A phenylalanine on a helix of ExsC, the transcriptional anti-antiactivator of Pseudomonas aeruginosa, sits among aromatic neighbors at a site rimmed by charged residues. The starting design, a 93-residue minibinder, lays its β-sheet across this patch.

Target sequence: MDLTSKVNRLLAEFAGRIGLPSLSLDEEGMASLLFDEQVGVTLLLLAERERLLLEADVAGIDVLGEGIFRQLASFNRHWHRFDLHFGFDELTGKVQLYAQILAAQLTLECFEATLANLLDHAEFWQRLLPCDSDREAVAAVGMRV

Starting binder: GIVIRLNNRYTRHAFIGVRRLGEEKADEVILRSRELIERSRLGIELVVLEQFKEDEETGERKKTLVLIFDFDPDISDEDINDFLYDILAIILN

A model of the two together, with the target as the first chain:
Amino acid sequence: MDLTSKVNRLLAEFAGRIGLPSLSLDEEGMASLLFDEQVGVTLLLLAERERLLLEADVAGIDVLGEGIFRQLASFNRHWHRFDLHFGFDELTGKVQLYAQILAAQLTLECFEATLANLLDHAEFWQRLLPCDSDREAVAAVGMRV
Amino acid sequence: GIVIRLNNRYTRHAFIGVRRLGEEKADEVILRSRELIERSRLGIELVVLEQFKEDEETGERKKTLVLIFDFDPDISDEDINDFLYDILAIILN
Repeated sequence: MDLTSKVNRLLAEFAGRIGLPSLSLDEEGMASLLFDEQVGVTLLLLAERERLLLEADVAGIDVLGEGIFRQLASFNRHWHRFDLHFGFDELTGKVQLYAQILAAQLTLECFEATLANLLDHAEFWQRLLPCDSDREAVAAVGMRV
Repeated sequence: GIVIRLNNRYTRHAFIGVRRLGEEKADEVILRSRELIERSRLGIELVVLEQFKEDEETGERKKTLVLIFDFDPDISDEDINDFLYDILAIILN
């Protein structure tokens, strides 16, 4: 079974678990998801490099404050702890978080864990980074402890 | 404001972001958080990210403080929750 078919089987299984009717890669090896109407995630299979990339949208540059890239770089220094790193897509003007999974390690459990980690970080940074959300933030902890 | 994200069982991280923090309070939060880690005797590591941002209207320096806690796999969810509650108490007081 080729890598694209293997990934499409995994994505179909994932879709079934979360109640989506279907999920598969397009002709360019891409699929897009929107979680909770808020976090856009793009999947991209790099078949030649035998890995699946996951890209989460965090914020457009137009809503970010001065010094943002220093903070992103400071986070990236710790990439080895989180298995994630920031980047900036100049074509779309978006700050994004990136994760990858080697094809040899690609299981449904690994995919779900990687995606959950990516979504948790993306949601946090979506709430923290934009300047137009500098109003008093809610101090309440609504998150499960 | 404060932004909090608790990790699920897959990643063992917790994130707390605090905006518009005075420099003195930020230093206090960092110090007391590290002291709490030491006293807990839990395998917890702390990554601190800081960025000063000047308020355009007042010229006052504000700091965005991000605390990221990395928990050893052996720490129970109860101990994590208790620890984070104490961290929040440090920040809010």

All structures and outcomes here come from computed predictions, and no affinity has been measured. Each variant is made from, and compared with, the best design so far, called the parent. Changes are always to the binder.

## Variant 1: V3W and T64W

Binder V3 rests on target F124, R127 and L128, and binder T64 also meets L128. With tryptophan at both positions, the design is less likely to bind, by the model, and the parent stays. No reliable pose emerges, so crowding around L128 by the large rings is only a guess.

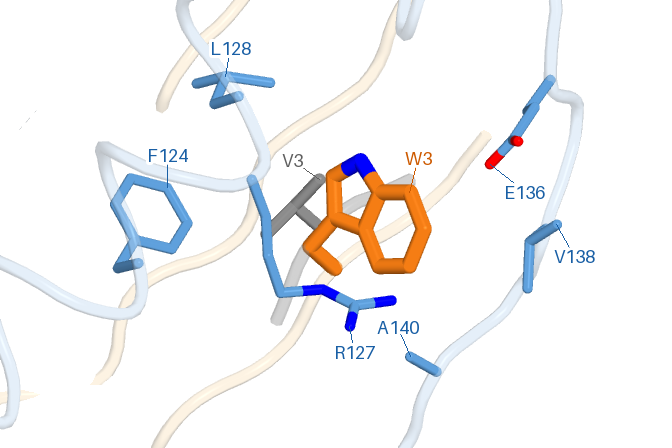
V3W near target F124, R127 and L128, with the old side chain gray, the new one orange and target residues blue. Throughout, dashed lines are the polar contacts of just the one model drawn; the text follows the consensus of the predictions, so the two can differ.

## Variant 2: R5Q, Q51N and D70E

Binder R5 forms salt bridges with target D120 and E123 and lies against F124. Binder Q51 grazes target G67 and Q71, as binder D70 does target R81. The model finds this variant more likely to bind, and it becomes the parent.

Q5 hydrogen-bonds to the target backbone at D120 and F124, N51 settles against Q71, and E70 forms a salt bridge with R81. A closer fit around the rim may explain the gain, though no single change can be credited.

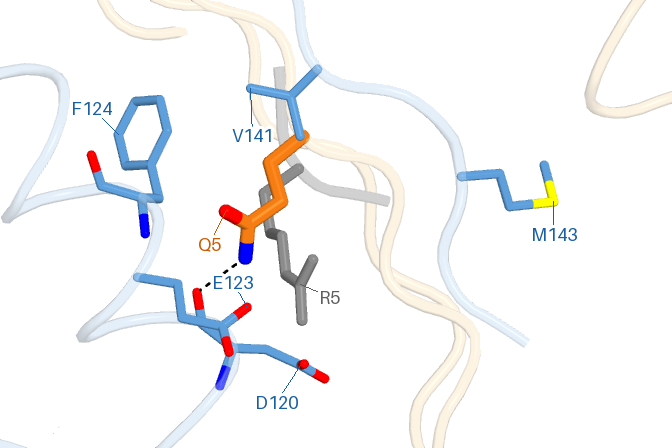
R5Q beside target D120, E123 and F124.

## Variant 3: N7D and E70D

Binder N7, in a loop, hydrogen-bonds to target D120, while binder E70 pairs with target R81. Predicted binding is about as likely as before, so neither change is kept.

The pose shifts: D7 lies along target M143 to V145 in the C-terminal tail, and binder V3 leaves target F124 and L128. D70 still reaches R81, so that bridge does not require glutamate.

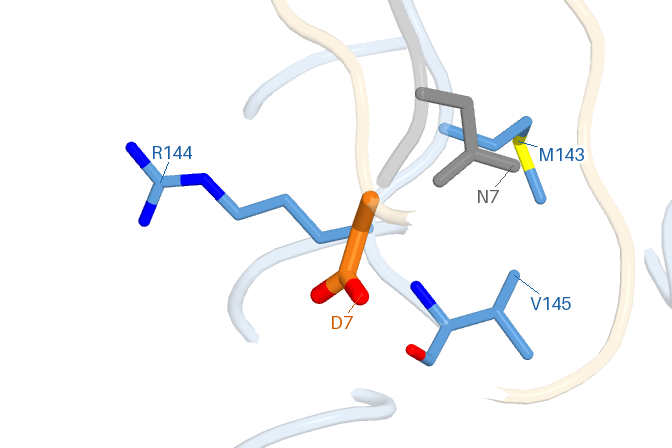
N7D near target M143, R144 and V145, with the old binder laid onto the new pose.

## Variant 4: F15M and R19K

On the binder's second strand, F15 contacts target H121 and F124, and R19 hydrogen-bonds to the target backbone at R127 and L128. Together the changes make binding more likely in the model, and both carry forward.

M15 keeps the same partners, while K19 bonds to the backbone of target L128 and P130. Flexible methionine may fit the rings more easily, or lysine may better suit the helix end.

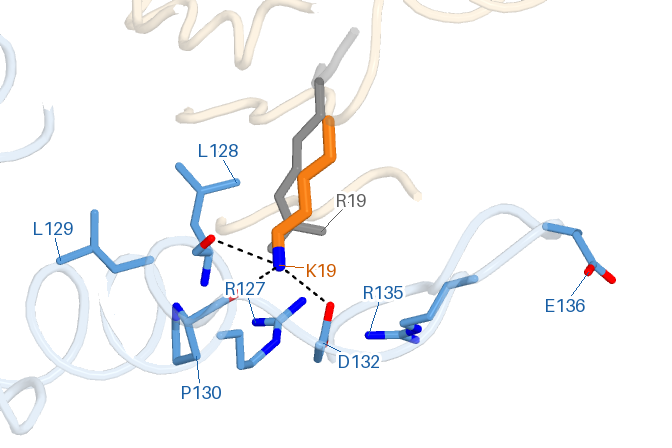
R19K beside target R127, L128 and P130.

## Variant 5: V47Q and E50H

In the binder's third strand, V47 sits against target H78 and R81, and E50 brushes target Q71. This variant is predicted less likely to bind and is dropped.

Q47 hydrogen-bonds to target R81 and the S74 backbone, and H50 makes a backbone hydrogen bond with Q71. The pose shifts, however, and binder V3 loses target L128. The new polar contacts may come at the expense of the sheet's seating.

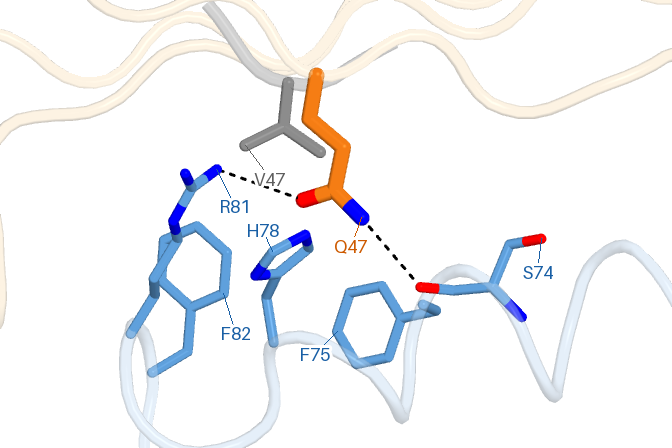
V47Q among target S74, H78, R81 and F82.

## Variant 6: N7K, K19R and V66L

Binder N7 skims target D120, binder K19 bonds to the target backbone at L128 and P130, and binder V66 covers target F124 and W125. Binding becomes less likely, by the model, and the parent stands.

K7 reaches target V145, R19 keeps the P130 bond, and L66 meets the same rings, but binder L49 loses W125. The longer leucine might crowd its neighbor, though the other changes could equally be responsible.

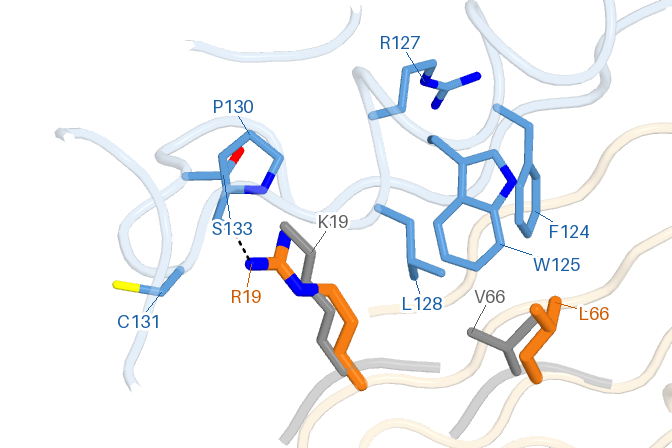
K19R and V66L with target F124, W125, L128 and P130.

## Variant 7: V3D and N51D

Binder V3 contacts target F124, R127 and L128. Binder N51 touches target G67 and Q71 and bonds to the E66 backbone. The model rates the double aspartate less likely to bind, so it is set aside.

D3 gains a salt bridge with R127 but gives up L128, and D51 retains only G67. The new charge pair probably cannot repay the lost packing and hydrogen bonding.

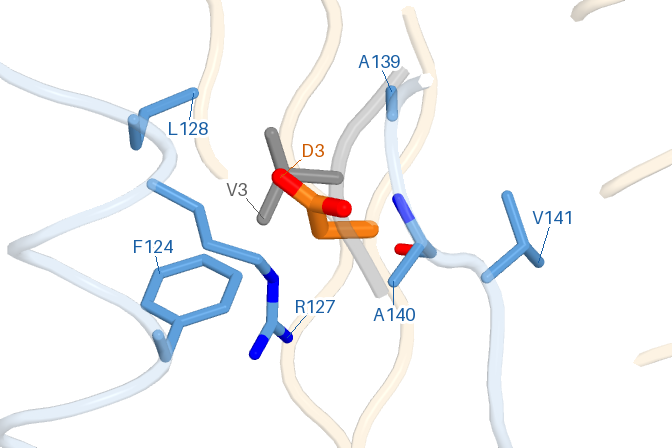
V3D beside target F124, R127 and L128.

## Variant 8: F52P

Binder F52, on the third strand, has only glancing contact with target E66. Proline makes the design slightly more likely to bind, by the model, and is kept.

P52 has no lasting target contact, but binder N51 gains a hydrogen bond to target Q71, and binder T11 one to target D120. The effect seems indirect, perhaps through a restrained backbone that positions N51.

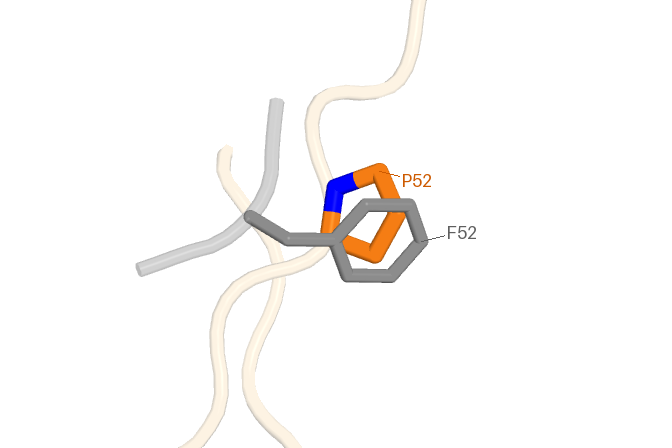
F52P, with no target residue close enough to draw.

## Variant 9: L6I and G22P

Binder L6 grazes target D120, and G22, in a binder loop, has no steady partner. The modelled likelihood of binding is essentially unchanged, and the parent is retained.

In a shifted pose, I6 meets target V138 and V141, while binder V3 trades target F124, R127 and L128 for D134 and R135. Gains on the tail may offset losses on the helix.

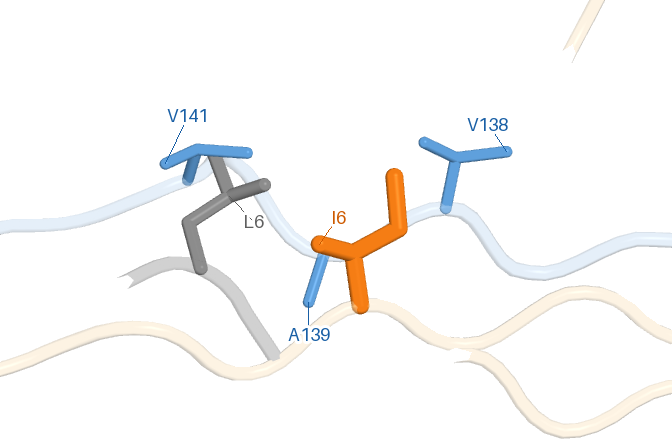
L6I near target V138, A139 and V141, with the old binder laid onto the new pose.

## Variant 10: R20F and E70Y

Binder R20 makes no regular target contact, whereas binder E70 lies against target R81 and F82 and pairs with the arginine. The result is less likely to bind in the model and is discarded.

F20 touches target D132. Y70 preserves the packing but, being neutral, loses the salt bridge. That is a plausible cost, as is binder T11 losing target N117 and D120.

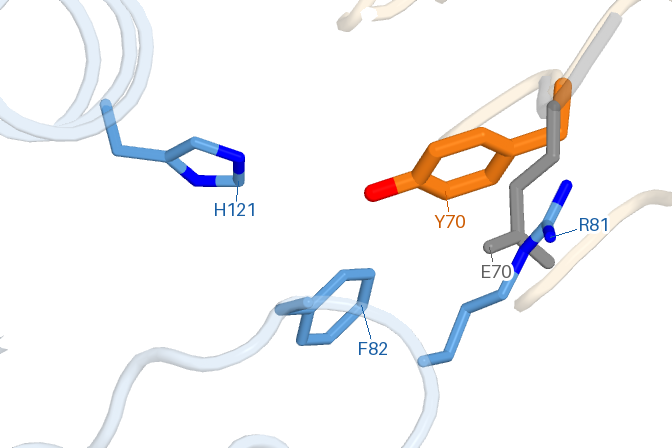
E70Y with target R81, F82 and H121.

## Variant 11: M15I

Binder M15 lies across target D120, H121 and F124. Isoleucine leaves the design about as likely to bind, by the model, so methionine stays.

I15 loses D120 but holds both rings, suggesting that this position accepts more than one hydrophobic shape.

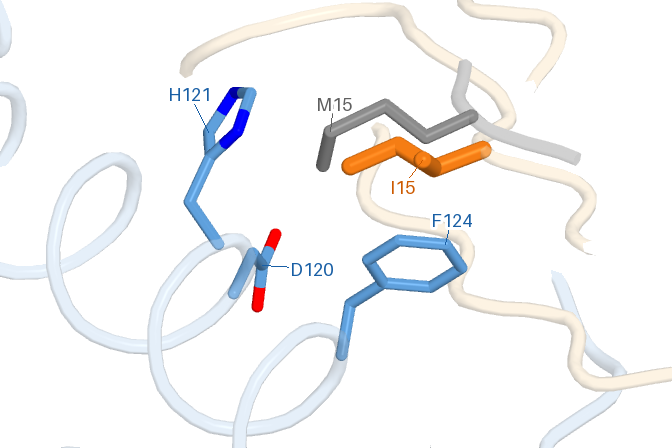
M15I against target D120, H121 and F124.

## Variant 12: V66I and E70D

On the binder's fourth strand, V66 meets target F124 and W125, and E70 meets target R81 and F82. The model judges this pair less likely to bind, and neither change is adopted.

I66 spreads to target Q71 and L128, while D70 keeps the salt bridge but loses F82. Since E70D also appears in the neutral variant 3, suspicion leans toward extra bulk at 66, although neither change is tested alone.

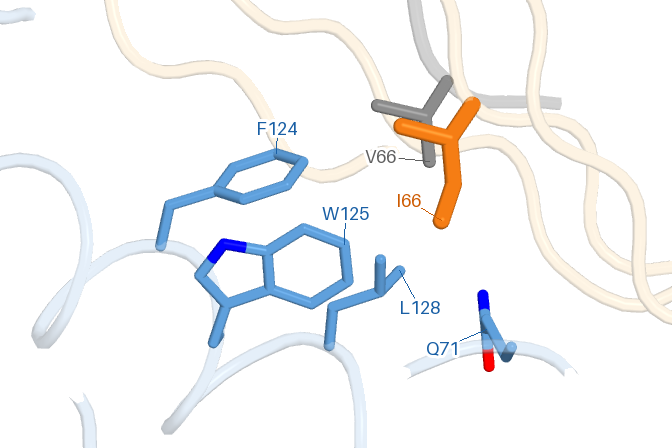
V66I among target Q71, F124, W125 and L128.

## Variant 13: V3F and I4Q

Binder V3 rests on target F124, R127 and L128, and the backbone of binder I4 bonds to R127. By the model, the variant is less likely to bind, leaving the parent in place.

F3 keeps valine's partners, and both new residues pair with the target tail's backbone between A137 and A140. Meanwhile, binder N8, Y10 and T11 lose helix contacts, which may matter more than those gained.

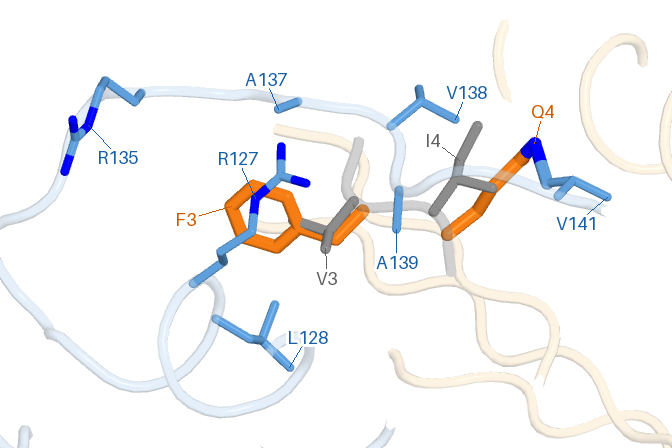
V3F and I4Q near target R127, L128, A137 and A139.

## Variant 14: H13E and E45D

Binder H13 touches target F82 and hydrogen-bonds to target N117, while binder E45 only just reaches target R81. Predicted binding is slightly more likely, and this becomes the parent.

E13 stays against F82 and now bonds to target H121, and D45 forms a salt bridge with R81. Either better-placed carboxylate could account for the small gain.

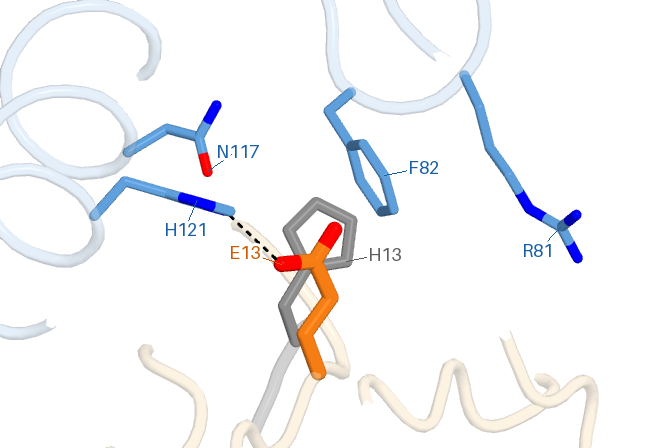
H13E with target F82, N117 and H121.

## Variant 15: R12N, G43P and L92E

Binder R12 and G43 lie in loops and L92 in the second helix, all without steady target contact. The model sees binding as neither more nor less likely, and the changes are left behind.

The replacements do not engage the target either, which probably explains the indifference.

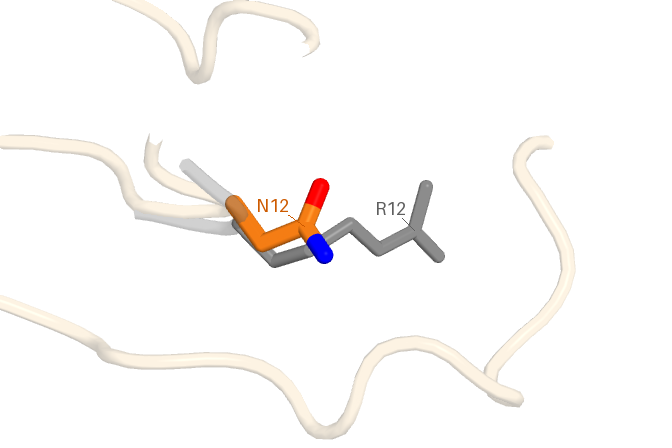
R12N, with no target residue near enough to show.

## Variant 16: V48A and K53R

On the binder's third strand, V48 has no consistent target partner and K53 brushes target C131. This combination is less likely to bind, by the model, and is rejected.

A48 stays off the target, R53 skims target L64, I68 and L129, and binder L49 loses target W125. Alanine, a poorer strand former than valine, may weaken the support for L49.

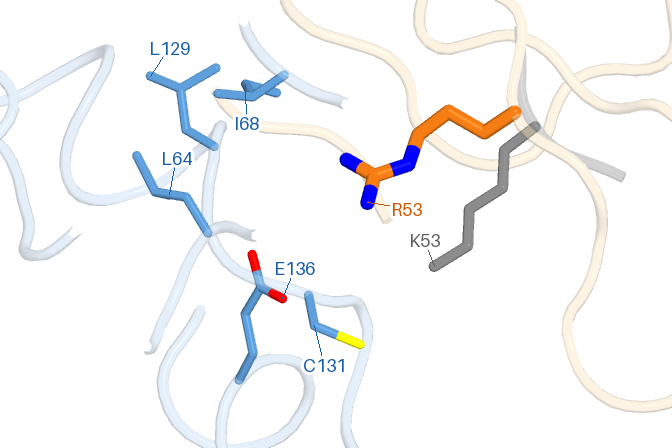
K53R near target L64, I68, L129 and C131.

## Variant 17: N7G and K53R

Binder N7 now lacks a steady target contact, and binder K53 still brushes target C131. The design comes out slightly more likely to bind in the model, and both changes are kept.

G7 only grazes target D120, and R53 does the same with C131, so the contacts do not explain the gain. Tolerance of R53 here points to V48A as the likelier liability in variant 16.

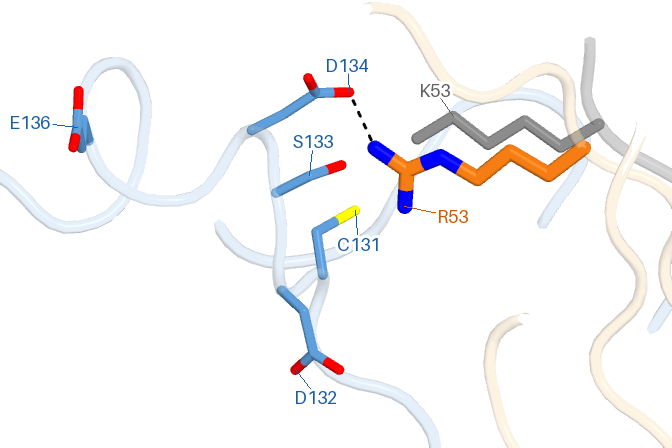
K53R near target C131, D132 and S133.

## Variant 18: V3L and I16M

Binder V3 sits on target F124, R127 and L128, and binder I16 lightly touches F124. The model makes this variant less likely to bind, so the parent remains.

L3 keeps those partners and pairs with the backbone of target A137, while M16 stays marginal. Binder I4 and Q5 lose their hydrogen bonds to R127, suggesting that the first strand sits less well on the helix.

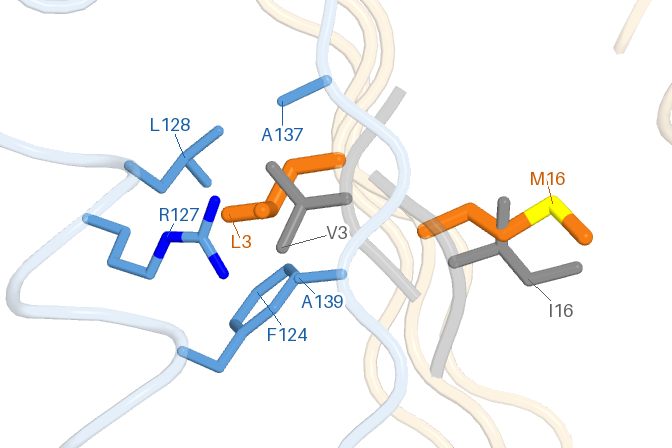
V3L and I16M with target F124, R127, L128 and A137.

## The resulting design

Variant 17 is the best overall, with a confidently predicted interface, and by the model it is far more likely to bind than the start. It carries R5Q, N7G, H13E, F15M, R19K, E45D, Q51N, F52P, K53R and D70E.

Final binder: GIVIQLGNRYTREAMIGVKRLGEEKADEVILRSRELIERSRLGIDLVVLENPREDEETGERKKTLVLIFEFDPDISDEDINDFLYDILAIILN

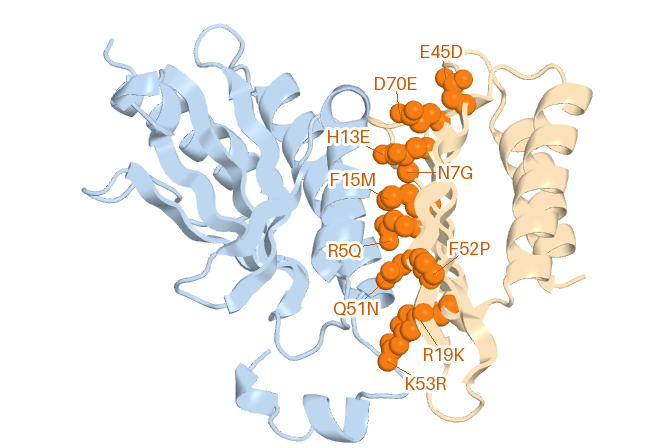
The final complex, with the target pale blue, the binder pale orange and side chains that differ from the start as orange spheres.

## What ExsC wants from a binder

The predictions favor a sheet with modestly sized hydrophobic side chains over target F124, W125 and L128. That means valine at binder positions 3 and 66, and methionine or isoleucine at 15. Binder V47, L49 and I68 extend this face over target F75, H78 and F82, though 49 and 68 are untested.

Around the rim, the favored side chains are polar. Binder D45 and E70 pair with target R81, and binder E13 bonds to target H121. Amides at binder 5 and 51 reach target R127 and Q71, respectively, and binder K19 engages target D132 and the backbone at the helix end.

The predictions argue against more bulk at binder 3 or 66, charge at 3, a polar residue at 47, alanine at 48 and loss of the acid at 70, although each warning rests on variants with several changes. Added contacts with the target's far tail accompany no predicted improvement, so the favored binder stays seated on the helices.